The starting design is a 94-residue minibinder that lays its second helix along the helices of tubulin-specific chaperone A from Pristionchus.

Target: MPETPEEKKFRIQQGVVKRLAKEHKSYIDETNKGVAEIAAMRATEGHDEYVLKKMVERNEESRAMIGDACRRLSVACADLATAMEALGKGEDDEGVKAAKELLESSRIQVECGAM

Starting design: SREERKEERRKAIRRVIRFLERLQKDVSRRKYELYQQFLERKRKRRESGEDGSDEESAEPEYLGRKIKYEMRERAIRRIINLLLDLLERVELED

Structure prediction before any mutation:
Amino acid sequence: MPETPEEKKFRIQQGVVKRLAKEHKSYIDETNKGVAEIAAMRATEGHDEYVLKKMVERNEESRAMIGDACRRLSVACADLATAMEALGKGEDDEGVKAAKELLESSRIQVECGAM
Amino acid sequence: SREERKEERRKAIRRVIRFLERLQKDVSRRKYELYQQFLERKRKRRESGEDGSDEESAEPEYLGRKIKYEMRERAIRRIINLLLDLLERVELED
Repeated sequence: MPETPEEKKFRIQQGVVKRLAKEHKSYIDETNKGVAEIAAMRATEGHDEYVLKKMVERNEESRAMIGDACRRLSVACADLATAMEALGKGEDDEGVKAAKELLESSRIQVECGAM
Repeated sequence: SREERKEERRKAIRRVIRFLERLQKDVSRRKYELYQQFLERKRKRRESGEDGSDEESAEPEYLGRKIKYEMRERAIRRIINLLLDLLERVELED
């Protein structure tokens, strides 16, 4: 059966949220790892200052991307919720269940990442 | 037609993404080659009887170059992610 416009939008928006949630989490993980690596390098006697500078620059880039990804993810979550409403399927639909789980996990991740 | 122009835009975006994925693979290959050179230097030190640190922090030239490759990989991935956003917007146009 051909996909309706509402089904297409829902599928695409669900994929958008999945991709952005992964992207957002990866920047958080990169930033946290970078903080630990910078601390360890600073504690190393005789560490190379040029290498430390590069580590800081790399981590600053990752940290900046958290905010951008968070904003994009938040917009994408709102769009998915709208597409889910327009789809008109009930709560027992497996696609609706999956989308609700994705929205909830993404909401939690946005809230934890903002800390 | 309108749908034909939309499909041509999608194809063009996908072509750019594929090019960037090849570029990212090339950067990753160069990073792997750098790592192999690091391992070869470590092996040579052991064979000559010299004891040296195996930690990356003890080889600042290697680590500095590794970080530069990693920043390039991340930059390319960020551009790919933006193009995926654009592709998805084009997919949703009327």

At one end of the interface, binder P60, L63 and I67 rest against target D48, V51, K54 and R58. The middle is largely charged and polar. At the other end, binder D85 and E88 pair with target R19, while binder L92 covers target K9 and I12. All structures and effects described here come from computational prediction, assessed at the interface, and none is measured. Each round modifies the incumbent, the best design so far.

Round 1 is E70R+R78S. Binder E70 forms a salt bridge with target R58, while binder R78 pairs with target E61 and lies against M65. The swaps are predicted to impair binding severely, leaving no reliable pose. Two charge pairs are removed and one arginine is placed near another, which may explain the loss.

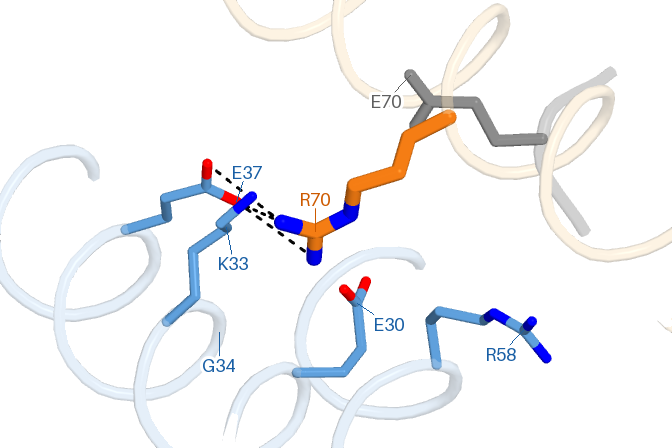
E70R near target E30, E37 and R58, with the old side chain gray, the new one orange and target residues blue. Each close-up shows one of several predicted models, with close polar atoms joined by dashes; the text counts only contacts that most of the models share.

Round 2 tries N81L+E91W. Binder N81 hydrogen-bonds with target R19 and E23, and binder E91 makes a backbone hydrogen bond with target K8. Predicted affinity falls sharply, and the placement becomes uncertain. Greasy side chains may suit these charged surroundings poorly, though neither swap is tested alone.

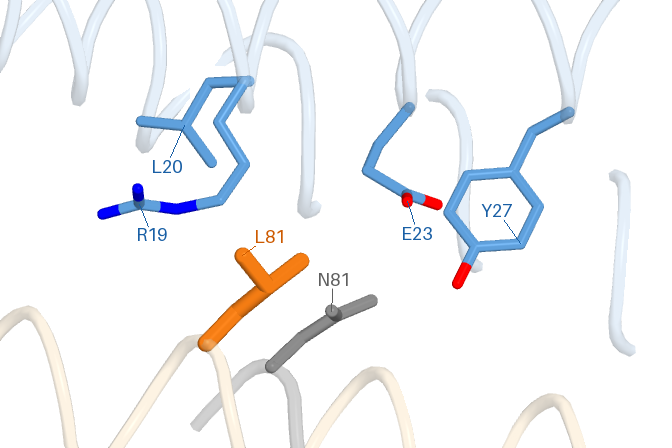
N81L with target R19, L20, E23 and Y27.

Round 3 combines E33M+G64L+R77K+E88D. Binder E33 and R77 have no stable contacts, G64 grazes target V51, and E88 touches target V16 and pairs with R19. This design ranks higher and becomes the incumbent, carrying all four swaps forward.

Binder L64 now nestles against target Y50, V51 and K54, and binder K77 hydrogen-bonds to target S26. Binder D88 keeps the R19 bridge and adds target I12, while binder M33 stays off the interface. Nearby, binder R78 trades target E61 for D68. Filling the space beside a glycine with leucine plausibly buries more nonpolar surface, but the credit belongs to the set.

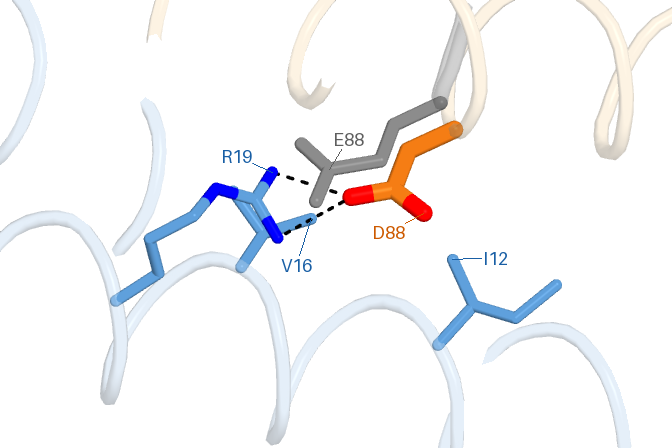
E88D with target I12, V16 and R19.

Round 4 makes K6S+D88I. Binder K6 sits near the like-charged target K8, and binder D88 touches target I12 and V16 while pairing with R19. The variant ranks lower. The pose changes, with binder I88 against target M41 and M55 and binder S6 making no lasting contact. Losing the acid probably costs more than relieving the lysine repulsion gains.

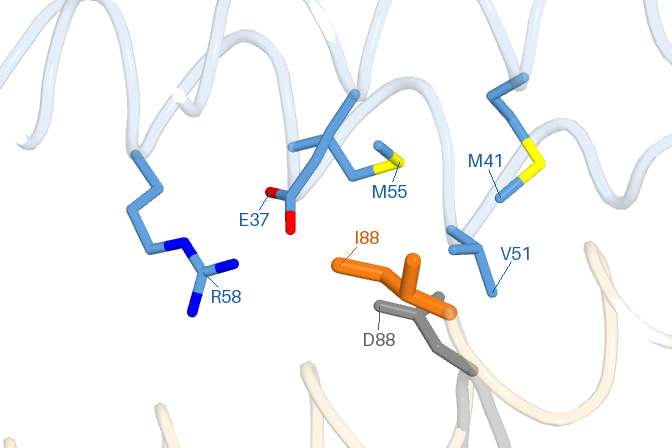
D88I with target M41, M55 and R58, the old binder laid onto the new pose.

Round 5 brings K6V+I67D+M71S+D85V. Besides binder K6, near target K8, this alters I67 and M71, which both lean on target R58, and D85, which bridges target R19 and R72. Predicted affinity drops steeply, and no dependable pose emerges. The likely problem is that nonpolar packing and a double salt bridge are removed together.

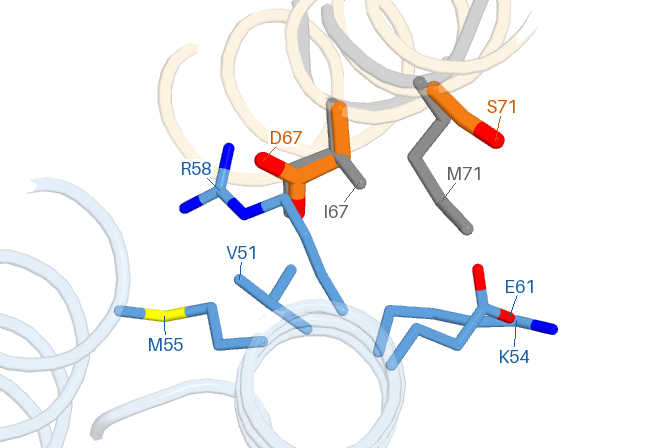
I67D+M71S with target K54, M55, R58 and E61, the variant laid onto the earlier design's pose.

Round 6 is R74L+N81G. In the incumbent, binder R74 hydrogen-bonds to the backbone of target R58 and touches M65, while binder N81 rests on target E23. The pair is predicted to improve binding, and this design takes over as incumbent.

Binder L74 sits among target Y27, E61, S62 and M65, and binder G81 makes a backbone hydrogen bond with target R72. Binder K77 gains target Y27 and a salt bridge to E30, and binder M71 reaches target E61, although binder D88 loses target I12. Leucine may suit the tyrosine and methionine better than a charged group does, and glycine may let the helices settle closer. Their separate contributions are unknown.

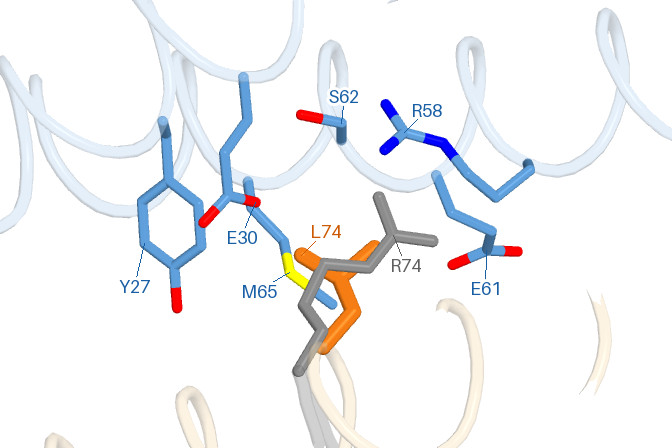
R74L with target Y27, E61, S62 and M65.

Round 7 tests L64Y+K77Y+R78L+L92Y. Binder L64 contacts target Y50, V51 and K54; K77 engages target S26, Y27 and E30; R78 touches target M65; and L92 covers target K9 and I12. The result ranks far lower. In an altered pose, binder Y64 loses contact, Y77 and L78 meet target E30, and Y92 moves to target T44. The aromatic rings may be too bulky for the original fit.

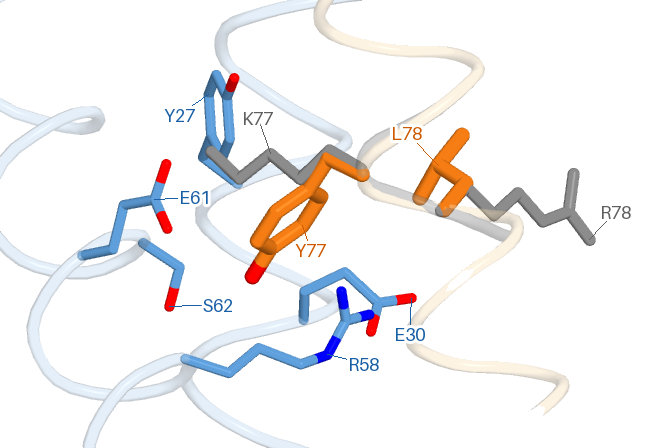
K77Y+R78L with target Y27, E30, R58 and S62, the old binder laid onto the new pose.

Round 8 applies S57K+L64I+I67S+L92N. Binder S57, in the loop, touches target M41, and I67 lies on target K54, M55 and R58, while L64 and L92 hold their patches at opposite ends. Predicted binding is much weaker, with no credible pose. Making positions 67 and 92 polar probably weakens packing at both ends.

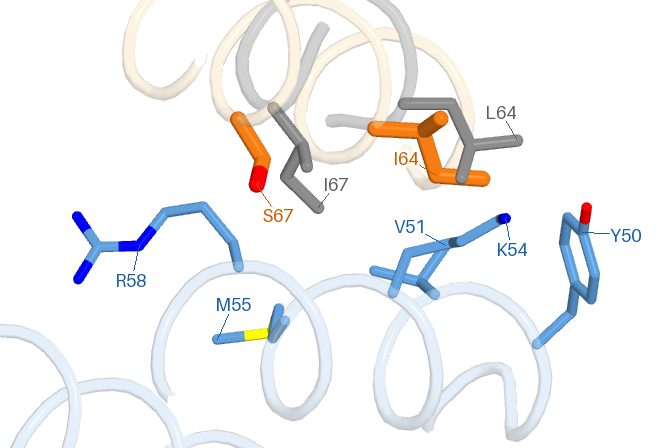
L64I+I67S with target Y50, V51, K54 and M55, the variant laid onto the earlier design's pose.

Round 9 is L84P+D88S. Binder L84 lies against target R19, and binder D88 pairs with that arginine and touches target V16. Predicted affinity falls a long way, and the binder cannot be placed with confidence. Proline lacks the backbone NH a helix needs, and serine cannot form a salt bridge, so either could be responsible.

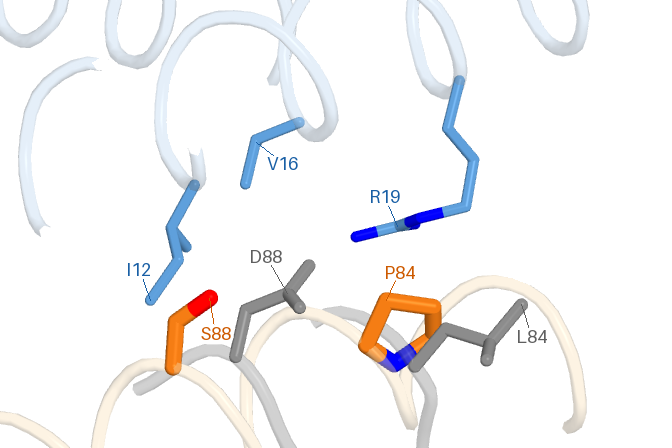
L84P+D88S with target I12, V16 and R19, the variant laid onto the earlier design's pose.

Round 10 introduces S57G+E70L+K77R+L92H. Binder S57 touches target M41, E70 lies on target R58 near the like-charged E37, K77 pairs with target E30, and L92 covers target K9 and I12. The variant ranks much lower. The binder shifts, leaving G57, L70 and H92 with only glancing contacts. Binder R77 bridges target E30 and E61 but approaches the positive R58. Added salt bridges apparently cannot make up for lost packing.

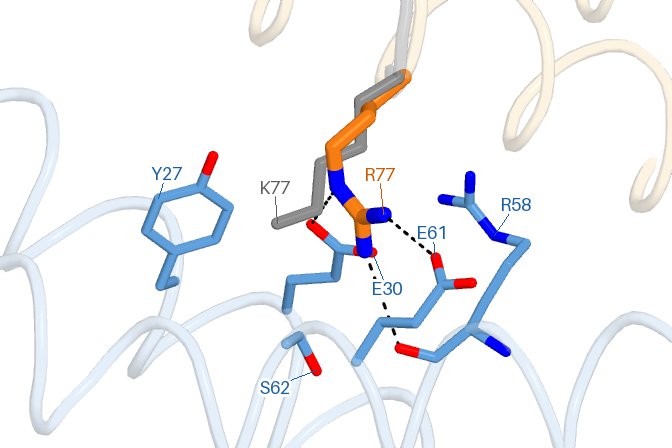
K77R with target Y27, E30, R58 and E61, the old binder laid onto the new pose.

Round 11 uses I67L+K77R+L84V+E91S. Binder I67 contacts target K54, M55 and R58, K77 pairs with target E30, L84 touches target R19, and E91 bridges target K8 and touches I12. These swaps are predicted to impair binding heavily. The helix appears reversed, with binder L67 at target V16, V84 at target K54 and S91 at target D48. Binder R77 again bridges target E30 and E61, so it may favor a competing arrangement.

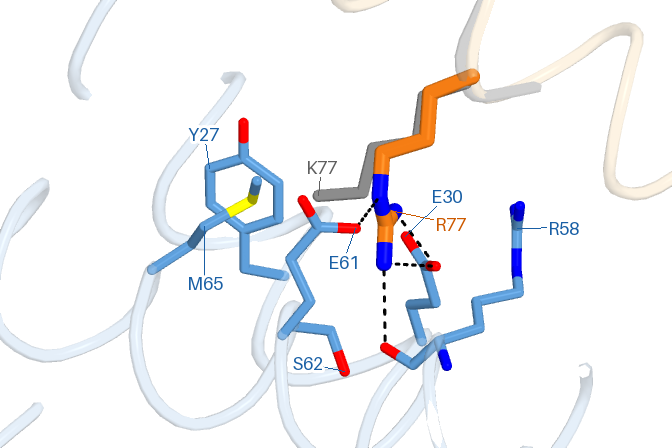
K77R with target E30, R58, E61 and M65, the old binder laid onto the new pose.

Round 12 tries M71R+R78F+L82K+L92M. Binder M71 rests on target R58 and E61, R78 on target M65 and L92 on target K9 and I12, while L82 brushes target R72. The design ranks far below the incumbent. In a different pose, binder R71, F78 and K82 lack stable contacts, and M92 meets target T44. New positive charges near target R58 and R72 may disfavor the original placement.

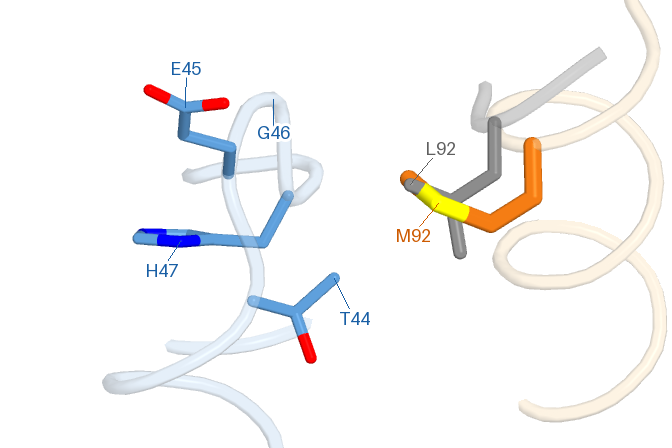
L92M with target T44, E45, G46 and H47, the old binder laid onto the new pose.

Round 13 makes E21Q+R65Q, at binder positions without consistent target contacts. Predicted affinity is essentially unchanged, so the incumbent stays. Neither glutamine engages the target, which likely explains the indifference.

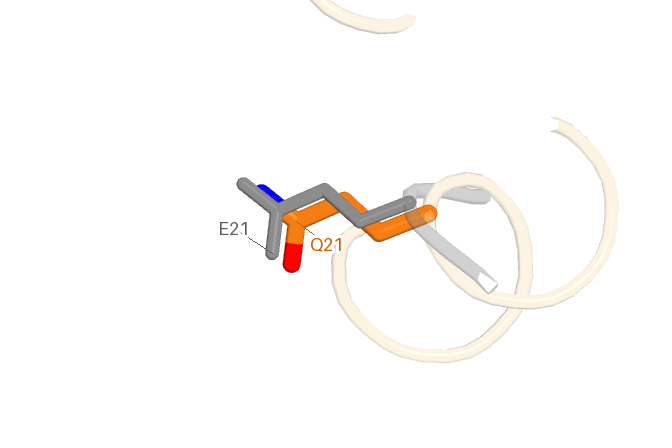
E21Q, with no target residue close enough to draw.

Round 14 is R78K+L84G. Binder R78 touches target M65, and binder L84 touches target R19. The variant ranks about level and is not kept. Binder K78 retains M65 and adds a salt bridge with target E61, while G84 only skims R19. A gain may offset a loss, or both may matter little. Tolerance of glycine suggests that losing leucine's packing was not the main trouble in round 9.

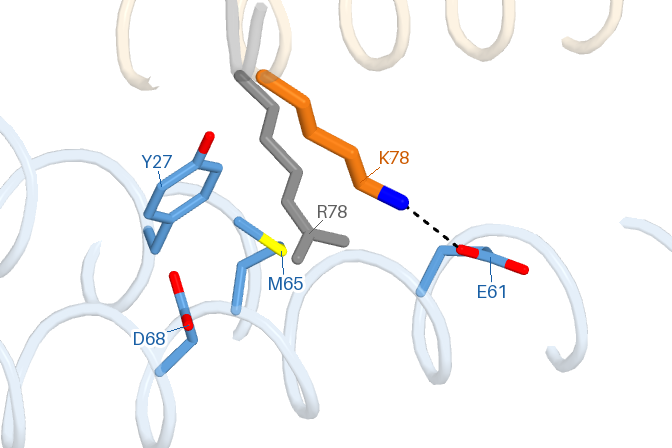
R78K with target Y27, E61, M65 and D68.

Round 15 combines M71Q+R78K+L87E+E91M. Binder M71 contacts target R58 and E61, R78 touches target M65, L87 has no regular partner, and E91 bridges target K8. Predicted binding holds roughly steady, and the incumbent remains. Binder Q71 keeps R58 and hydrogen-bonds to E61, K78 keeps M65, E87 stays free, and M91 just grazes target K8 and I12. The K8 bridge seems dispensable in this combination.

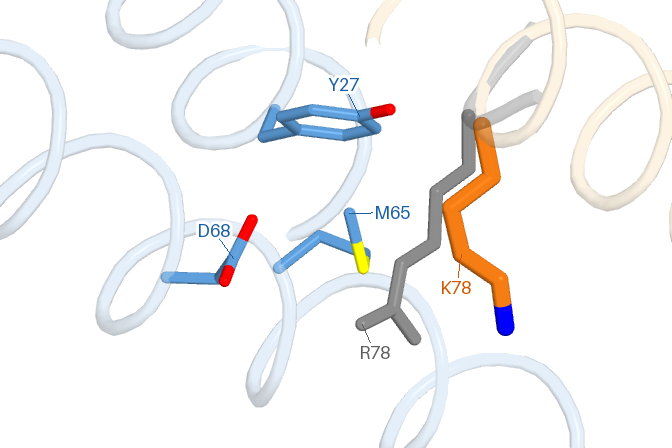
R78K with target Y27, M65 and D68.

Round 16 tests F38Y+S53G, in the binder's first helix and loop, where neither residue holds a target contact. The ranking hardly moves, and the swaps are dropped. The replacements also stay clear of the interface, presumably leaving it undisturbed.

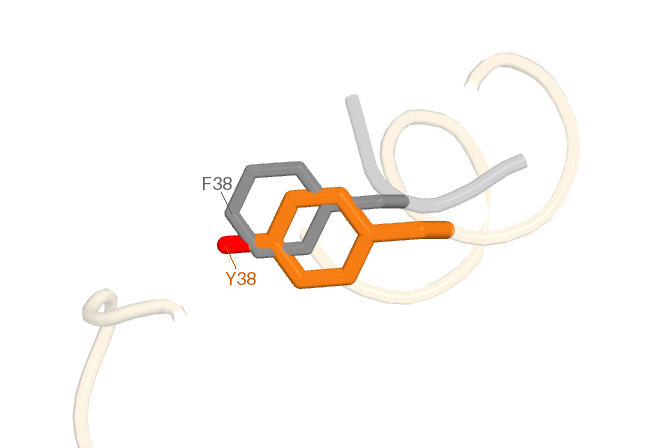
F38Y, with no target residue near enough to draw.

Round 17 applies R14Q+V16Q+M71Q+L82Q. Binder R14 and V16 have no stable contacts, M71 lies on target R58 and E61, and L82 brushes target R72. Predicted affinity stays about the same, leaving the incumbent in place. Of the four glutamines, only Q71 engages the target, again touching R58 and hydrogen-bonding to E61. Its similar length probably lets it stand in for methionine.

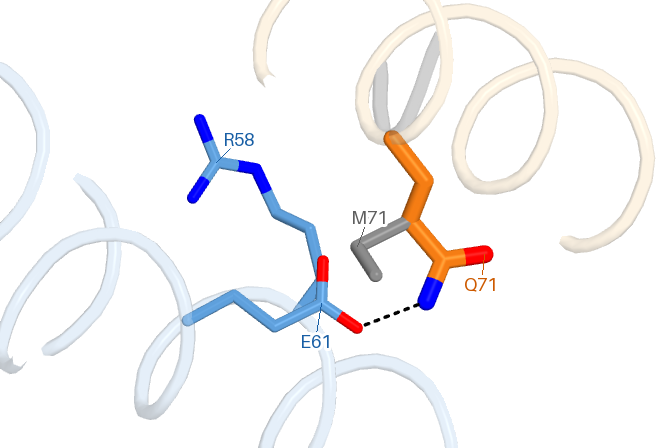
M71Q with target R58 and E61.

The best design is the one from round 6, carrying E33M+G64L+R74L+R77K+N81G+E88D. It ranks far above the start and has a confidently predicted interface.

Final design: SREERKEERRKAIRRVIRFLERLQKDVSRRKYMLYQQFLERKRKRRESGEDGSDEESAEPEYLLRKIKYEMRELAIKRIIGLLLDLLDRVELED

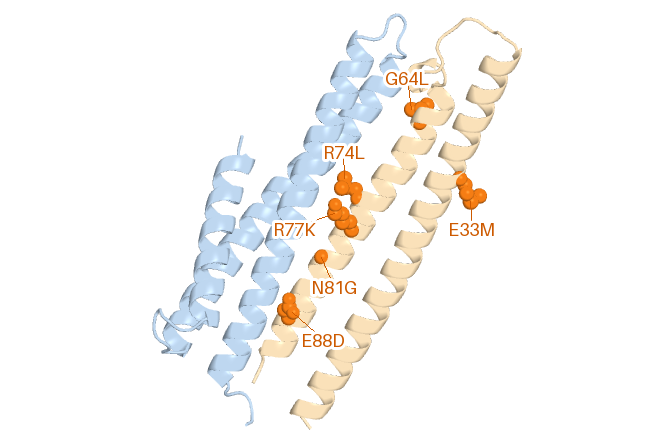
The whole final complex, with the target pale blue, the binder pale orange and side chains that differ from the start as orange spheres.

For this target, the predictions favor a long helix with nonpolar anchors at both ends and in the middle. That means binder L64 and I67 against the target's Y50 to R58 stretch, L74 beside target Y27 and M65, and L92 on target K9 and I12. They also favor acids at binder 85 and 88 facing target R19, lysine at 77 facing target S26 and E30, and glycine at 81. Binder 71 accepts methionine or glutamine, 78 accepts arginine or lysine, and 84 and 91 allow some latitude.

The predictions argue against proline in the binding helix, removing the acids near target R19, polar or aromatic replacements for the anchors, and extra positive charge near target R58 and R72. Because every round changes several residues, these preferences are inferences from combinations.